User: The target is NFACT RNA-binding domain-containing protein.

Target sequence: MEQFAKKLRDLFRHKKAIGWDDIFLLKIGRHFRFGKNKVIVGRNQLENQMIQEKKLEMDYIFEVPDCGSPFTLLQGPKTKKAVEMAARITARYSDNKDKVVLVKYGRNRPVKKILVTPAEQSEVDRLNLTL

Starting minibinder: MSREKYRMFRRKLREFERRMEELLRMYRAGEISAEEIEDEVIEDAIEFLEFIFEMAEFGELPEEDMDDVFEFLRMIRRFFREVRERDEER

The two are predicted to dock like this:
């Protein structure tokens, strides 16, 4: 209840156009706030599929190839820093344990590539809306 | 959605609408703070959303319910917009 309330309050404070898909997404995945950006990370295969189905046209998607990987959405301005942070969070929750991880991303298809170090635990804890 | 569940949904939506109007009146009159009304609105919205989540299977709502859900979301968004605008004027 309190964790959902935090996500709901954050949503209504930051987003002008809110649809049912935005509300449903609050019930699944991990939710992070990075300034004007929202990052949503699937916890398992079912959540990844549901997040993919609820993706908005302008959202960027992220995944780590060739291993178990979350499906990640980036919402808000698509700056270099925002893309890097979303990729670093995606890498942290993937099965790839390398020091530097290749992450694929894009608006419709994950065809762009970025090399990142996975986000540190302290970073994801600070950004997590429900901690 | 069964006819009984739809009647309950419509009743809850009307109750929420009346509650929102009351809260906005109190806020405009200075009887509660912006933070207090946000907390009340979020608590009421969660109660309504839990009912909706019960009706929604696999994250989908029946098409006939979407207009009412959009009205619900517009009411909340209108509230947050009004509170933000008043804070900016102060």
């Amino acid at each position: 209840m309190e964790q959902f309330a935090k996500k709901l309050r954050d949503l209504f404070r930051h987003k002008k156009a809110i649809g049912w898909d935005d509300i449903f997404l609050l019930k699944i995945g991990r939710h992070f706030r990075f300034g004007k950006n929202k990052v949503i990370v699937g916890r398992n295969q079912l959540e990844n599929q549901m997040i993919q189905e609820k993706k908005l046209e302008m959202d960027y998607i992220f995944e780590v190839p060739d291993c178990g990987s979350p499906f990640t959405l980036l919402q808000g301005p698509k700056t270099k820093k925002a893309v890097e942070m979303a990729a670093r969070i995606t890498a942290r929750y993937s099965d790839n344990k390398d020091k530097v991880v290749l992450v694929k991303y894009g608006r419709n298809r994950p065809v762009k590539k970025i090399l990142v170090t996975p986000a540190e635990q302290s970073e994801v804890d600070r950004l997590n809306l429900t901690l | 959605m069964s006819r009984e569940k739809y009647r309950m949904f419509r009743r809850k939506l009307r109750e929420f609408e009346r509650r929102m109007e009351e809260l906005l009146r109190m806020y405009r009159a200075g009887e509660i703070s912006a933070e207090e009304i946000e907390d009340e609105v979020i608590e009421d919205a969660i109660e309504f959303l839990e009912f909706i989540f019960e009706m929604a299977e696999f994250g989908e709502l029946p098409e006939e319910d979407m207009d009412d859900v959009f009205e619900f979301l517009r009411m909340i968004r209108r509230f947050f917009r009004e509170v933000r605008e008043r804070d900016e004027e102060r």

Advisor: The structures and binding effects described here are model predictions, so experiments might show something different.

User: What happens in the first step, with the binder mutation Glu35Asp?

Advisor: It ranks about the same, so the starting design remains the current lead. Glu35, in the binder's second helix, has no stable contact with the target. The shorter Asp keeps the negative charge but only grazes the target's Arg9 and Arg13.

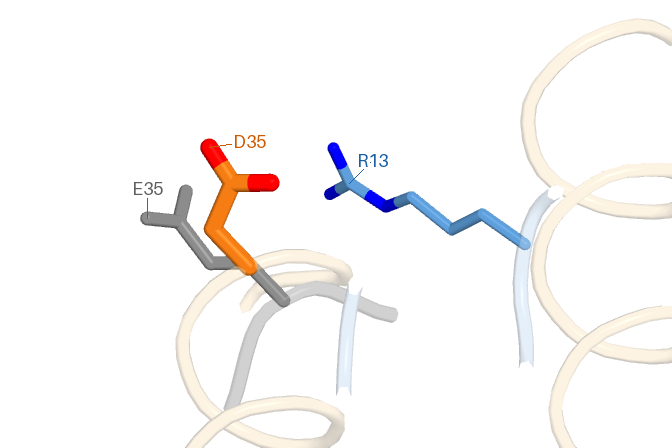
Glu35Asp near target Arg13, with the old side chain in gray, the new one in orange and the target in blue. Throughout, dashed lines are the polar contacts of just the one model drawn; the text counts only contacts that most of the models share.

User: What about Ile46Val with Ala56Gln?

Advisor: The pair is predicted to strengthen binding and becomes the current lead. Both sit in the second helix. Val46 lies against the target's Met1, Phe4 and Ala5, as Ile did. Ala56 hardly reaches the target's Trp20, whereas the longer Gln packs against it. Binder Met66 also meets that tryptophan, while Gly59 and Leu61 let go of it. The rearranged packing may explain the gain, but neither mutation is tested alone.

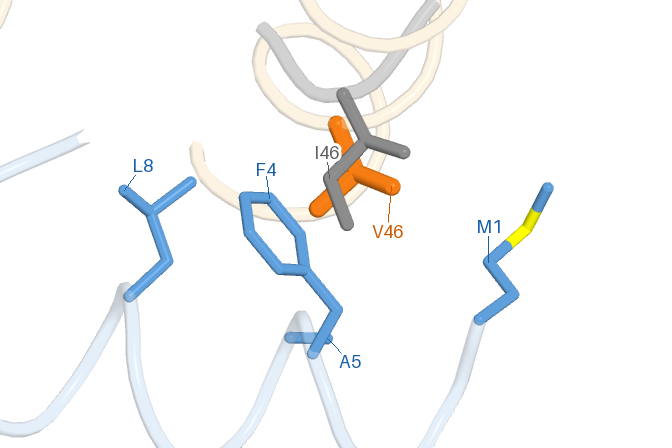
Ile46Val with target Met1, Phe4, Ala5 and Leu8.

User: How do Glu50Tyr, Arg77Met and Phe80Gln fare together?

Advisor: They rank level with the current lead and are not kept. Tyr50 gains packing against the target's Met1 and Phe4. In the third helix, Met77 rests on target Ala17 and gives up arginine's hydrogen bonds to the target backbone at Lys15 and Lys16. Gln80 loses contact with target Arg13 but bonds to the backbone at Phe12 and Lys15. The gains and losses may cancel.

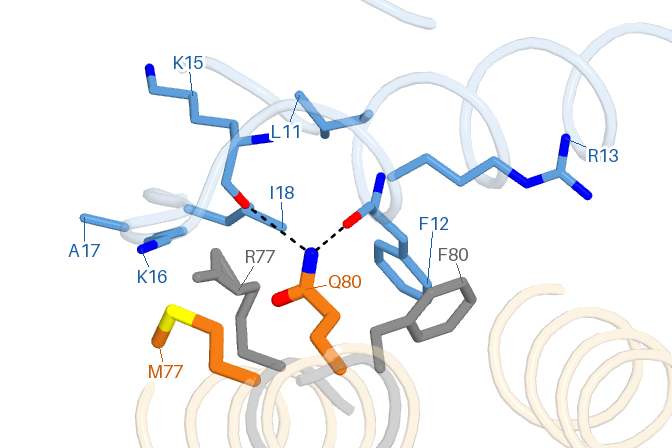
Arg77Met and Phe80Gln with target residues including Phe12, Arg13, Lys15, Lys16 and Ala17.

User: And Ile76Val?

Advisor: It is predicted to be harmless, but brings no gain and is dropped. Both side chains reach from the third helix to the target's Phe12, so isoleucine's extra carbon appears dispensable.

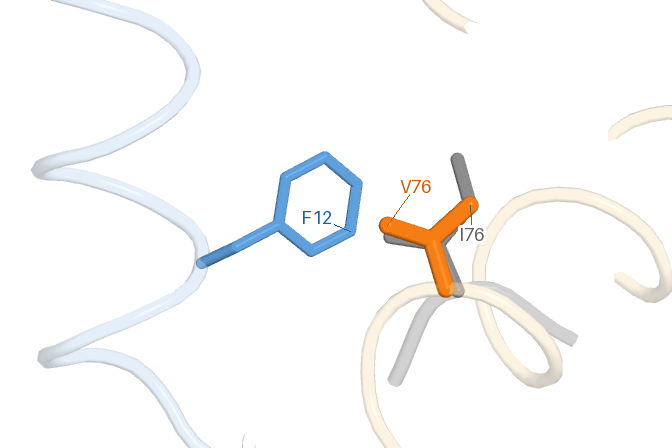
Ile76Val beside target Phe12.

User: What do Glu60Leu, Arg81Glu and Arg84Ala do?

Advisor: Predicted binding is essentially unchanged, and the current lead stays. Binder positions 60, in a loop, and 81, in the third helix, make no lasting target contact before or after. Ala84 removes a positive charge near the target's Arg13, which could ease repulsion, but no benefit shows in this combination.

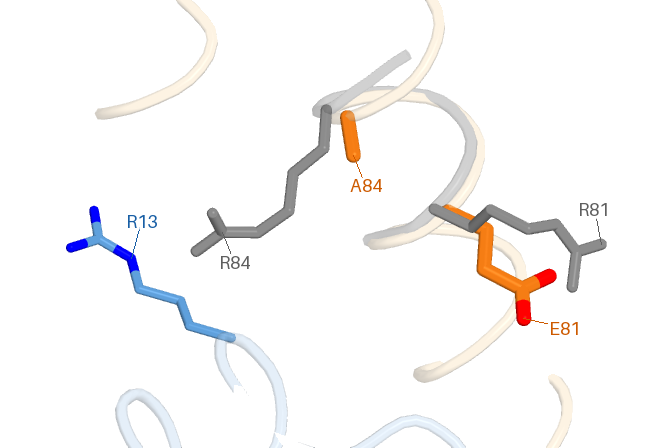
Arg84Ala and Arg81Glu with target Arg13.

User: What comes of Phe53Arg with Val69Tyr?

Advisor: This design ranks far worse and is discarded. The binder's Phe53 nestles among the target's Phe4, Trp20, Ile23 and Lys27. Arg loses that packing and brings a positive charge close to the same lysine. Binder position 69 touches target Trp20 as either Val or Tyr. Replacing an aromatic ring with a charge on a mostly nonpolar patch is the likelier cause, although the bulkier Tyr69 may contribute.

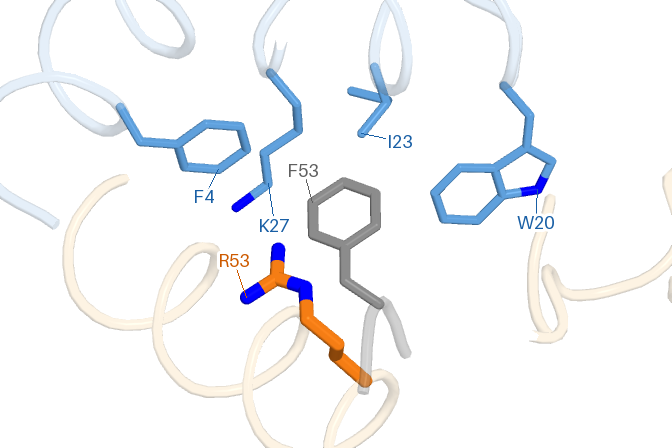
Phe53Arg with target Phe4, Trp20, Ile23 and Lys27.

User: How does Lys5Asp compare?

Advisor: The ranking hardly moves, and the mutation is not carried forward. It reverses a charge in the binder's first helix, where neither side chain holds a contact with the target.

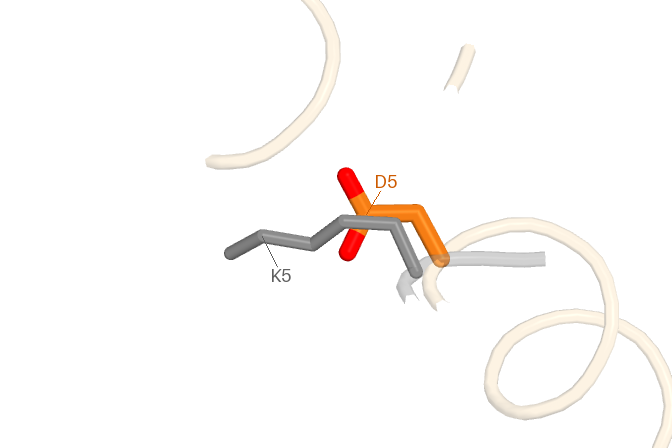
Lys5Asp, with no target residue close enough to draw.

User: What about Ile42Val with Glu50Gln?

Advisor: Together they are predicted to be neutral, so the current lead stands. In the second helix, Ile42 covers the target's Ala5, Leu8 and Arg9, and the smaller Val no longer reaches that leucine. Gln50 gives up a faint contact with target Met1. Both losses seem tolerable in this design.

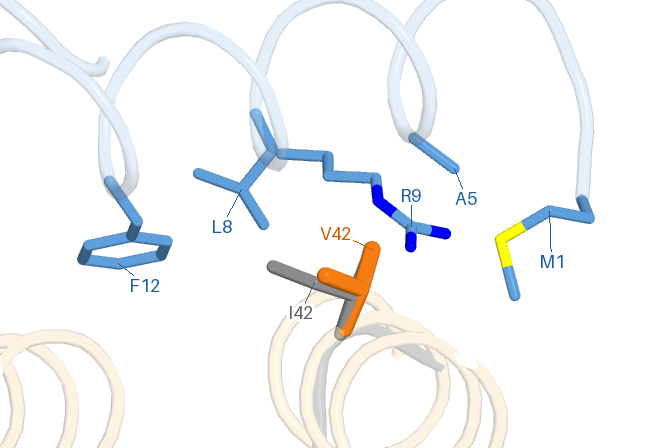
Ile42Val with target Met1, Ala5, Leu8, Arg9 and Phe12.

User: How does the step with Glu38Trp, Val46Tyr and Arg77Trp turn out?

Advisor: It is predicted to bind far worse and is rejected. Binder Glu38 forms salt bridges with the target's Arg9 and Arg13, whereas Trp can pack there but offers no opposite charge. Tyr46 loses contact with target Ala5. Trp77 keeps the hydrogen bonds to the target backbone but stops packing against Phe12 and Lys15. Lost charge pairing and poorly fitting large rings are both plausible causes, and this step cannot separate them.

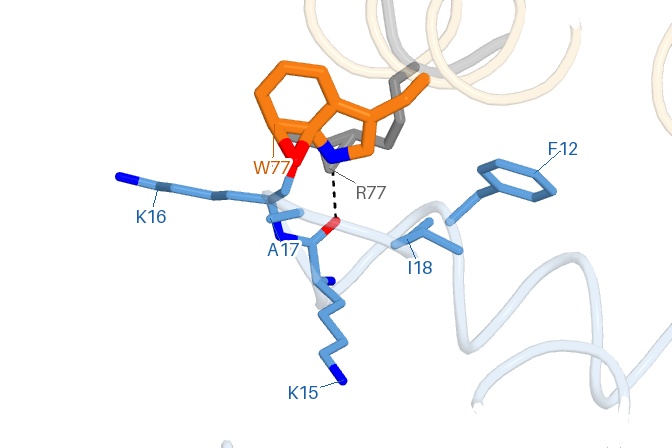
Arg77Trp with target Phe12, Lys15, Lys16, Ala17 and Ile18.

User: And Glu38Lys with Arg77Thr?

Advisor: These mutations are predicted to weaken binding and are left out. Lys38 carries the same charge as the target's Arg9 and Arg13, and the salt bridges disappear. The short Thr77 still touches target Lys16 but loses arginine's other packing and its backbone hydrogen bonds. Either loss could account for the decline.

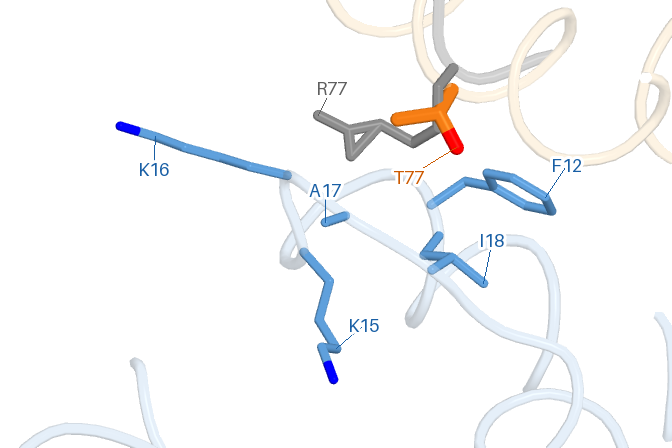
Arg77Thr with target Phe12, Lys15, Lys16, Ala17 and Ile18.

User: What is the effect of Asp39Gln with Leu49Tyr?

Advisor: The pair ranks worse, leaving the current lead in place. Binder Asp39 makes a salt bridge with target Arg9, which neutral Gln reduces to a hydrogen bond. Tyr49 meets the same target residues as Leu: Phe4, Leu8, Trp20 and Ile23. The cost may come from weaker charge attraction, from a larger side chain with a hydroxyl on a nonpolar patch, or from both.

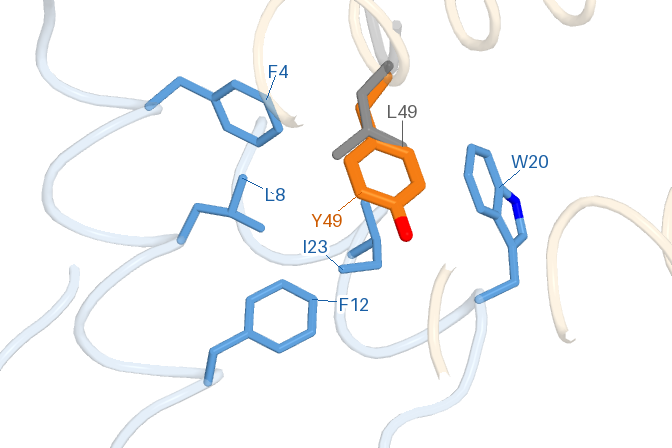
Leu49Tyr with target Phe4, Leu8, Phe12, Trp20 and Ile23.

User: How about Leu24Met, Val46Ile and Arg86Glu?

Advisor: The combination is predicted to be harmful and is not adopted. Ile46 restores the starting residue and, like Val, touches the target's Met1, Phe4 and Ala5. Binder positions 24 and 86 have no stable target contact in either form. The binder's Arg77 loses its hydrogen bond to the backbone of target Lys16, but new packing appears elsewhere, so the contacts give no clear explanation.

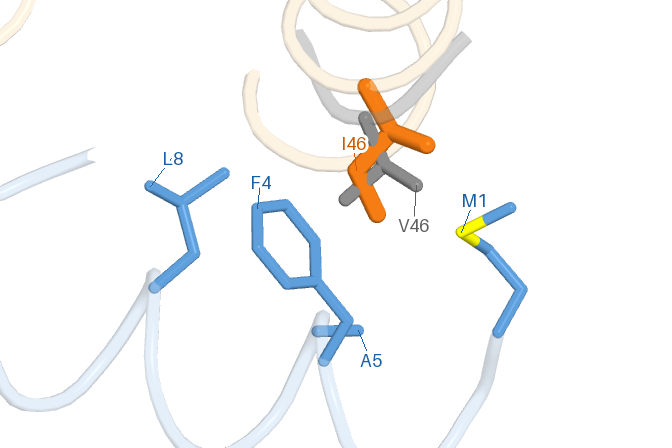
Val46Ile with target Met1, Phe4, Ala5 and Leu8.

User: What does Glu35Asp do when made in the current lead?

Advisor: It again ranks about the same and is set aside. Glu35 has no steady partner on the target, and Asp only brushes the target's Arg13.

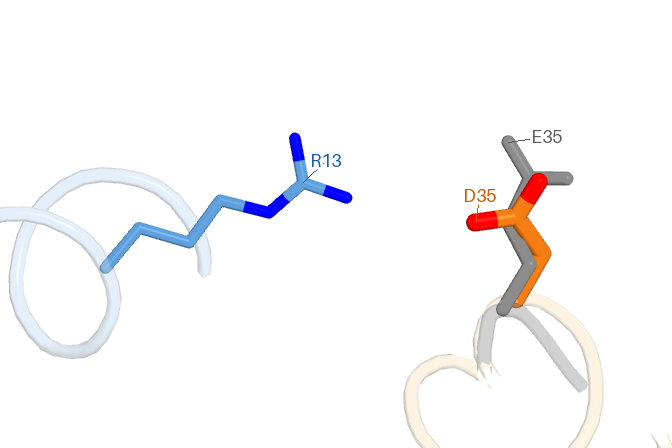
Glu35Asp near target Arg13.

User: And Pro62Asn?

Advisor: This mutation is predicted to be helpful, and the design becomes the current lead. Position 62 lies in the loop between the binder's second and third helices. Neither residue engages the target, so contacts do not explain the gain. Asn allows more backbone freedom than Pro and might let the helices settle differently, but that is conjecture.

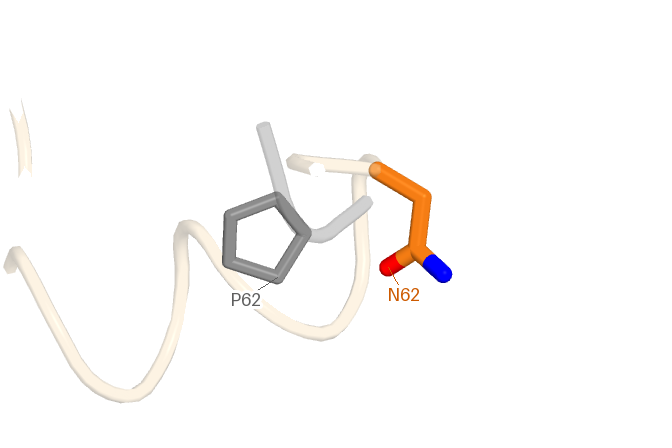
Pro62Asn, with no target residue close enough to draw.

User: What happens with Ile42Arg and Val46Thr?

Advisor: The design ranks far worse and is dropped. In the current lead, Ile42 and Val46 together cover the target's Met1, Phe4, Ala5, Leu8 and Arg9. The mutated binder cannot be placed reliably on the target, so its contacts are unknown. A positive charge near target Arg9 and added polarity on a largely nonpolar face could both be responsible.

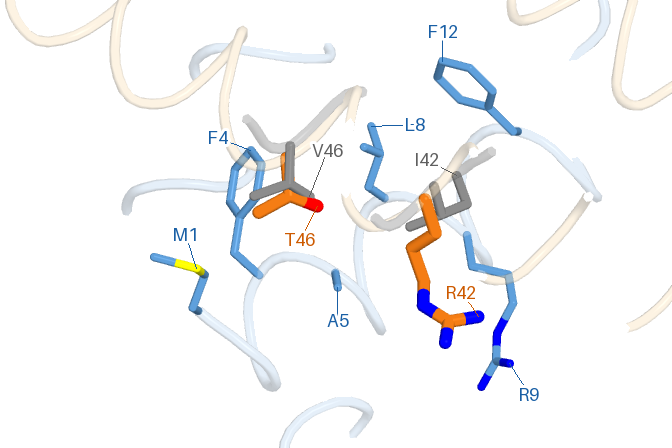
Val46Thr and Ile42Arg with target Met1, Phe4, Ala5, Leu8, Arg9 and Phe12.

User: How do Ala34Arg, Val46His and Phe70Ser fare?

Advisor: The resulting design is predicted to bind better and takes over as the current lead. Val46 touches the target's Met1, Phe4 and Ala5, while His lies against its Glu2 and Phe4. A polar ring may suit a spot between an acidic and an aromatic residue. Binder position 34 makes no lasting target contact either way, and Ser70 gives up only a light touch on target Trp20. Binder Asp39 also gains contact with target Met1. His46 is a plausible contributor, but all three mutations arrive together.

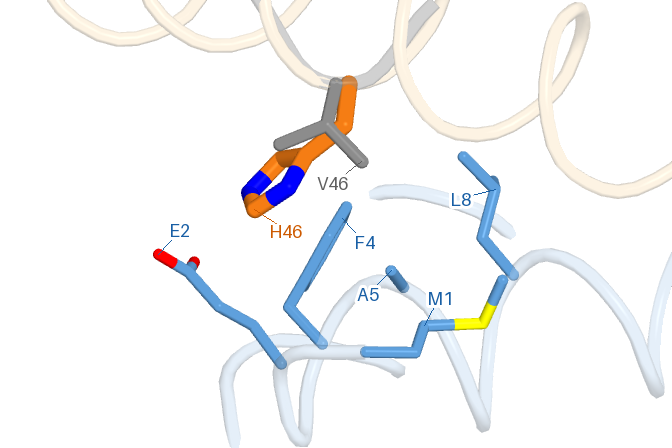
Val46His with target Met1, Glu2, Phe4, Ala5 and Leu8.

User: What about Ile52Ala?

Advisor: It is predicted to weaken binding, so Ile stays. Ala52, in the second helix, still touches the target's Trp20 but offers much less nonpolar surface, and the binder's Leu49 loses its own contact with that ring. Since this mutation is made alone, it suggests that the bulk of Ile helps maintain the packing around the tryptophan.

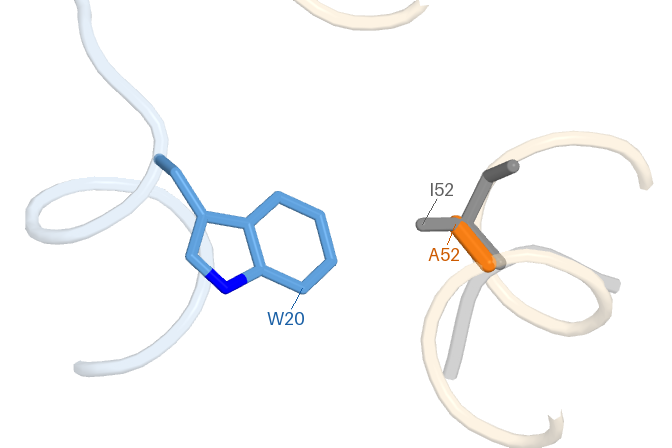
Ile52Ala beside target Trp20.

User: And Ile42Val with His46Val?

Advisor: This pair ranks worse and is not kept. Val42 retains the contacts with the target's Ala5, Leu8 and Arg9, while Val46 leaves target Glu2 and returns to Met1, Phe4 and Ala5. Binder Asp39 loses target Met1, and binder Arg77 loses its packing and backbone hydrogen bond with target Lys15. Because Ile42Val is tolerated alongside Glu50Gln in an earlier step, removing His46 seems the likelier cause, though it is not isolated.

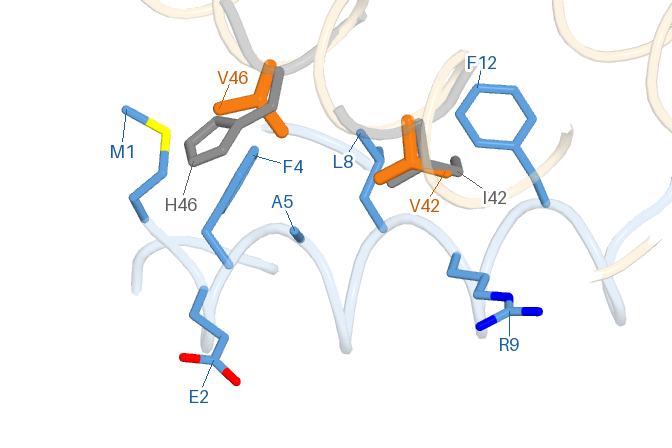
Ile42Val and His46Val with target Met1, Glu2, Phe4, Ala5, Leu8, Arg9 and Phe12.

User: Which design is best overall?

Advisor: It is the current lead, which differs from the start by Ala34Arg, Ile46His, Ala56Gln, Pro62Asn and Phe70Ser. It ranks far better than the starting design, and its interface is predicted with confidence.

Final sequence: MSREKYRMFRRKLREFERRMEELLRMYRAGEISREEIEDEVIEDAHEFLEFIFEMQEFGELNEEDMDDVSEFLRMIRRFFREVRERDEER

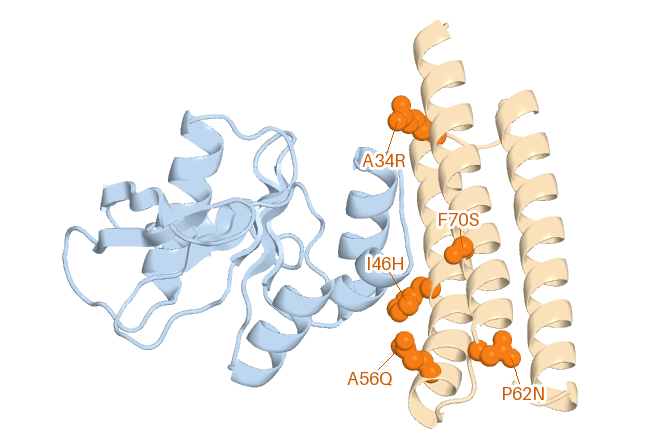
The final complex, with the target in pale blue, the binder in pale orange and the side chains that differ from the start as orange spheres.

User: What does this target want from a binder?

Advisor: The predictions favor a largely nonpolar face built from the binder's second and third helices. The target's Trp20 is surrounded by binder Leu49, Ile52, Phe53, Gln56, Met66 and Val69, with Leu49 and Phe53 also covering target Phe4 and Ile23. The favored pattern is an aromatic ring at 53 and sizeable aliphatic side chains at 49 and 52. Near the start of the target's chain, binder position 42 suits a branched nonpolar residue, and the best design has His at 46. The target's Phe12 is covered by binder Phe80 and Ile76, where Val also serves.

Around this face, the predictions favor acidic residues at binder positions 38 and 39 to pair with the target's Arg13 and Arg9. Binder Arg77 adds hydrogen bonds to the target backbone at Lys15 and Lys16, although Met is tolerated there alongside Tyr50 and Gln80. In the binder's loop, Asn is preferred to Pro at 62 without any steady target contact.

The changes to avoid, on these predictions, are shrinking Ile52 to Ala, putting Arg at 42 or 53, removing the negative charges at 38 and 39, and placing Tyr at 46 or 49. Only the first rests on a single mutation, and the others are inferred from combinations.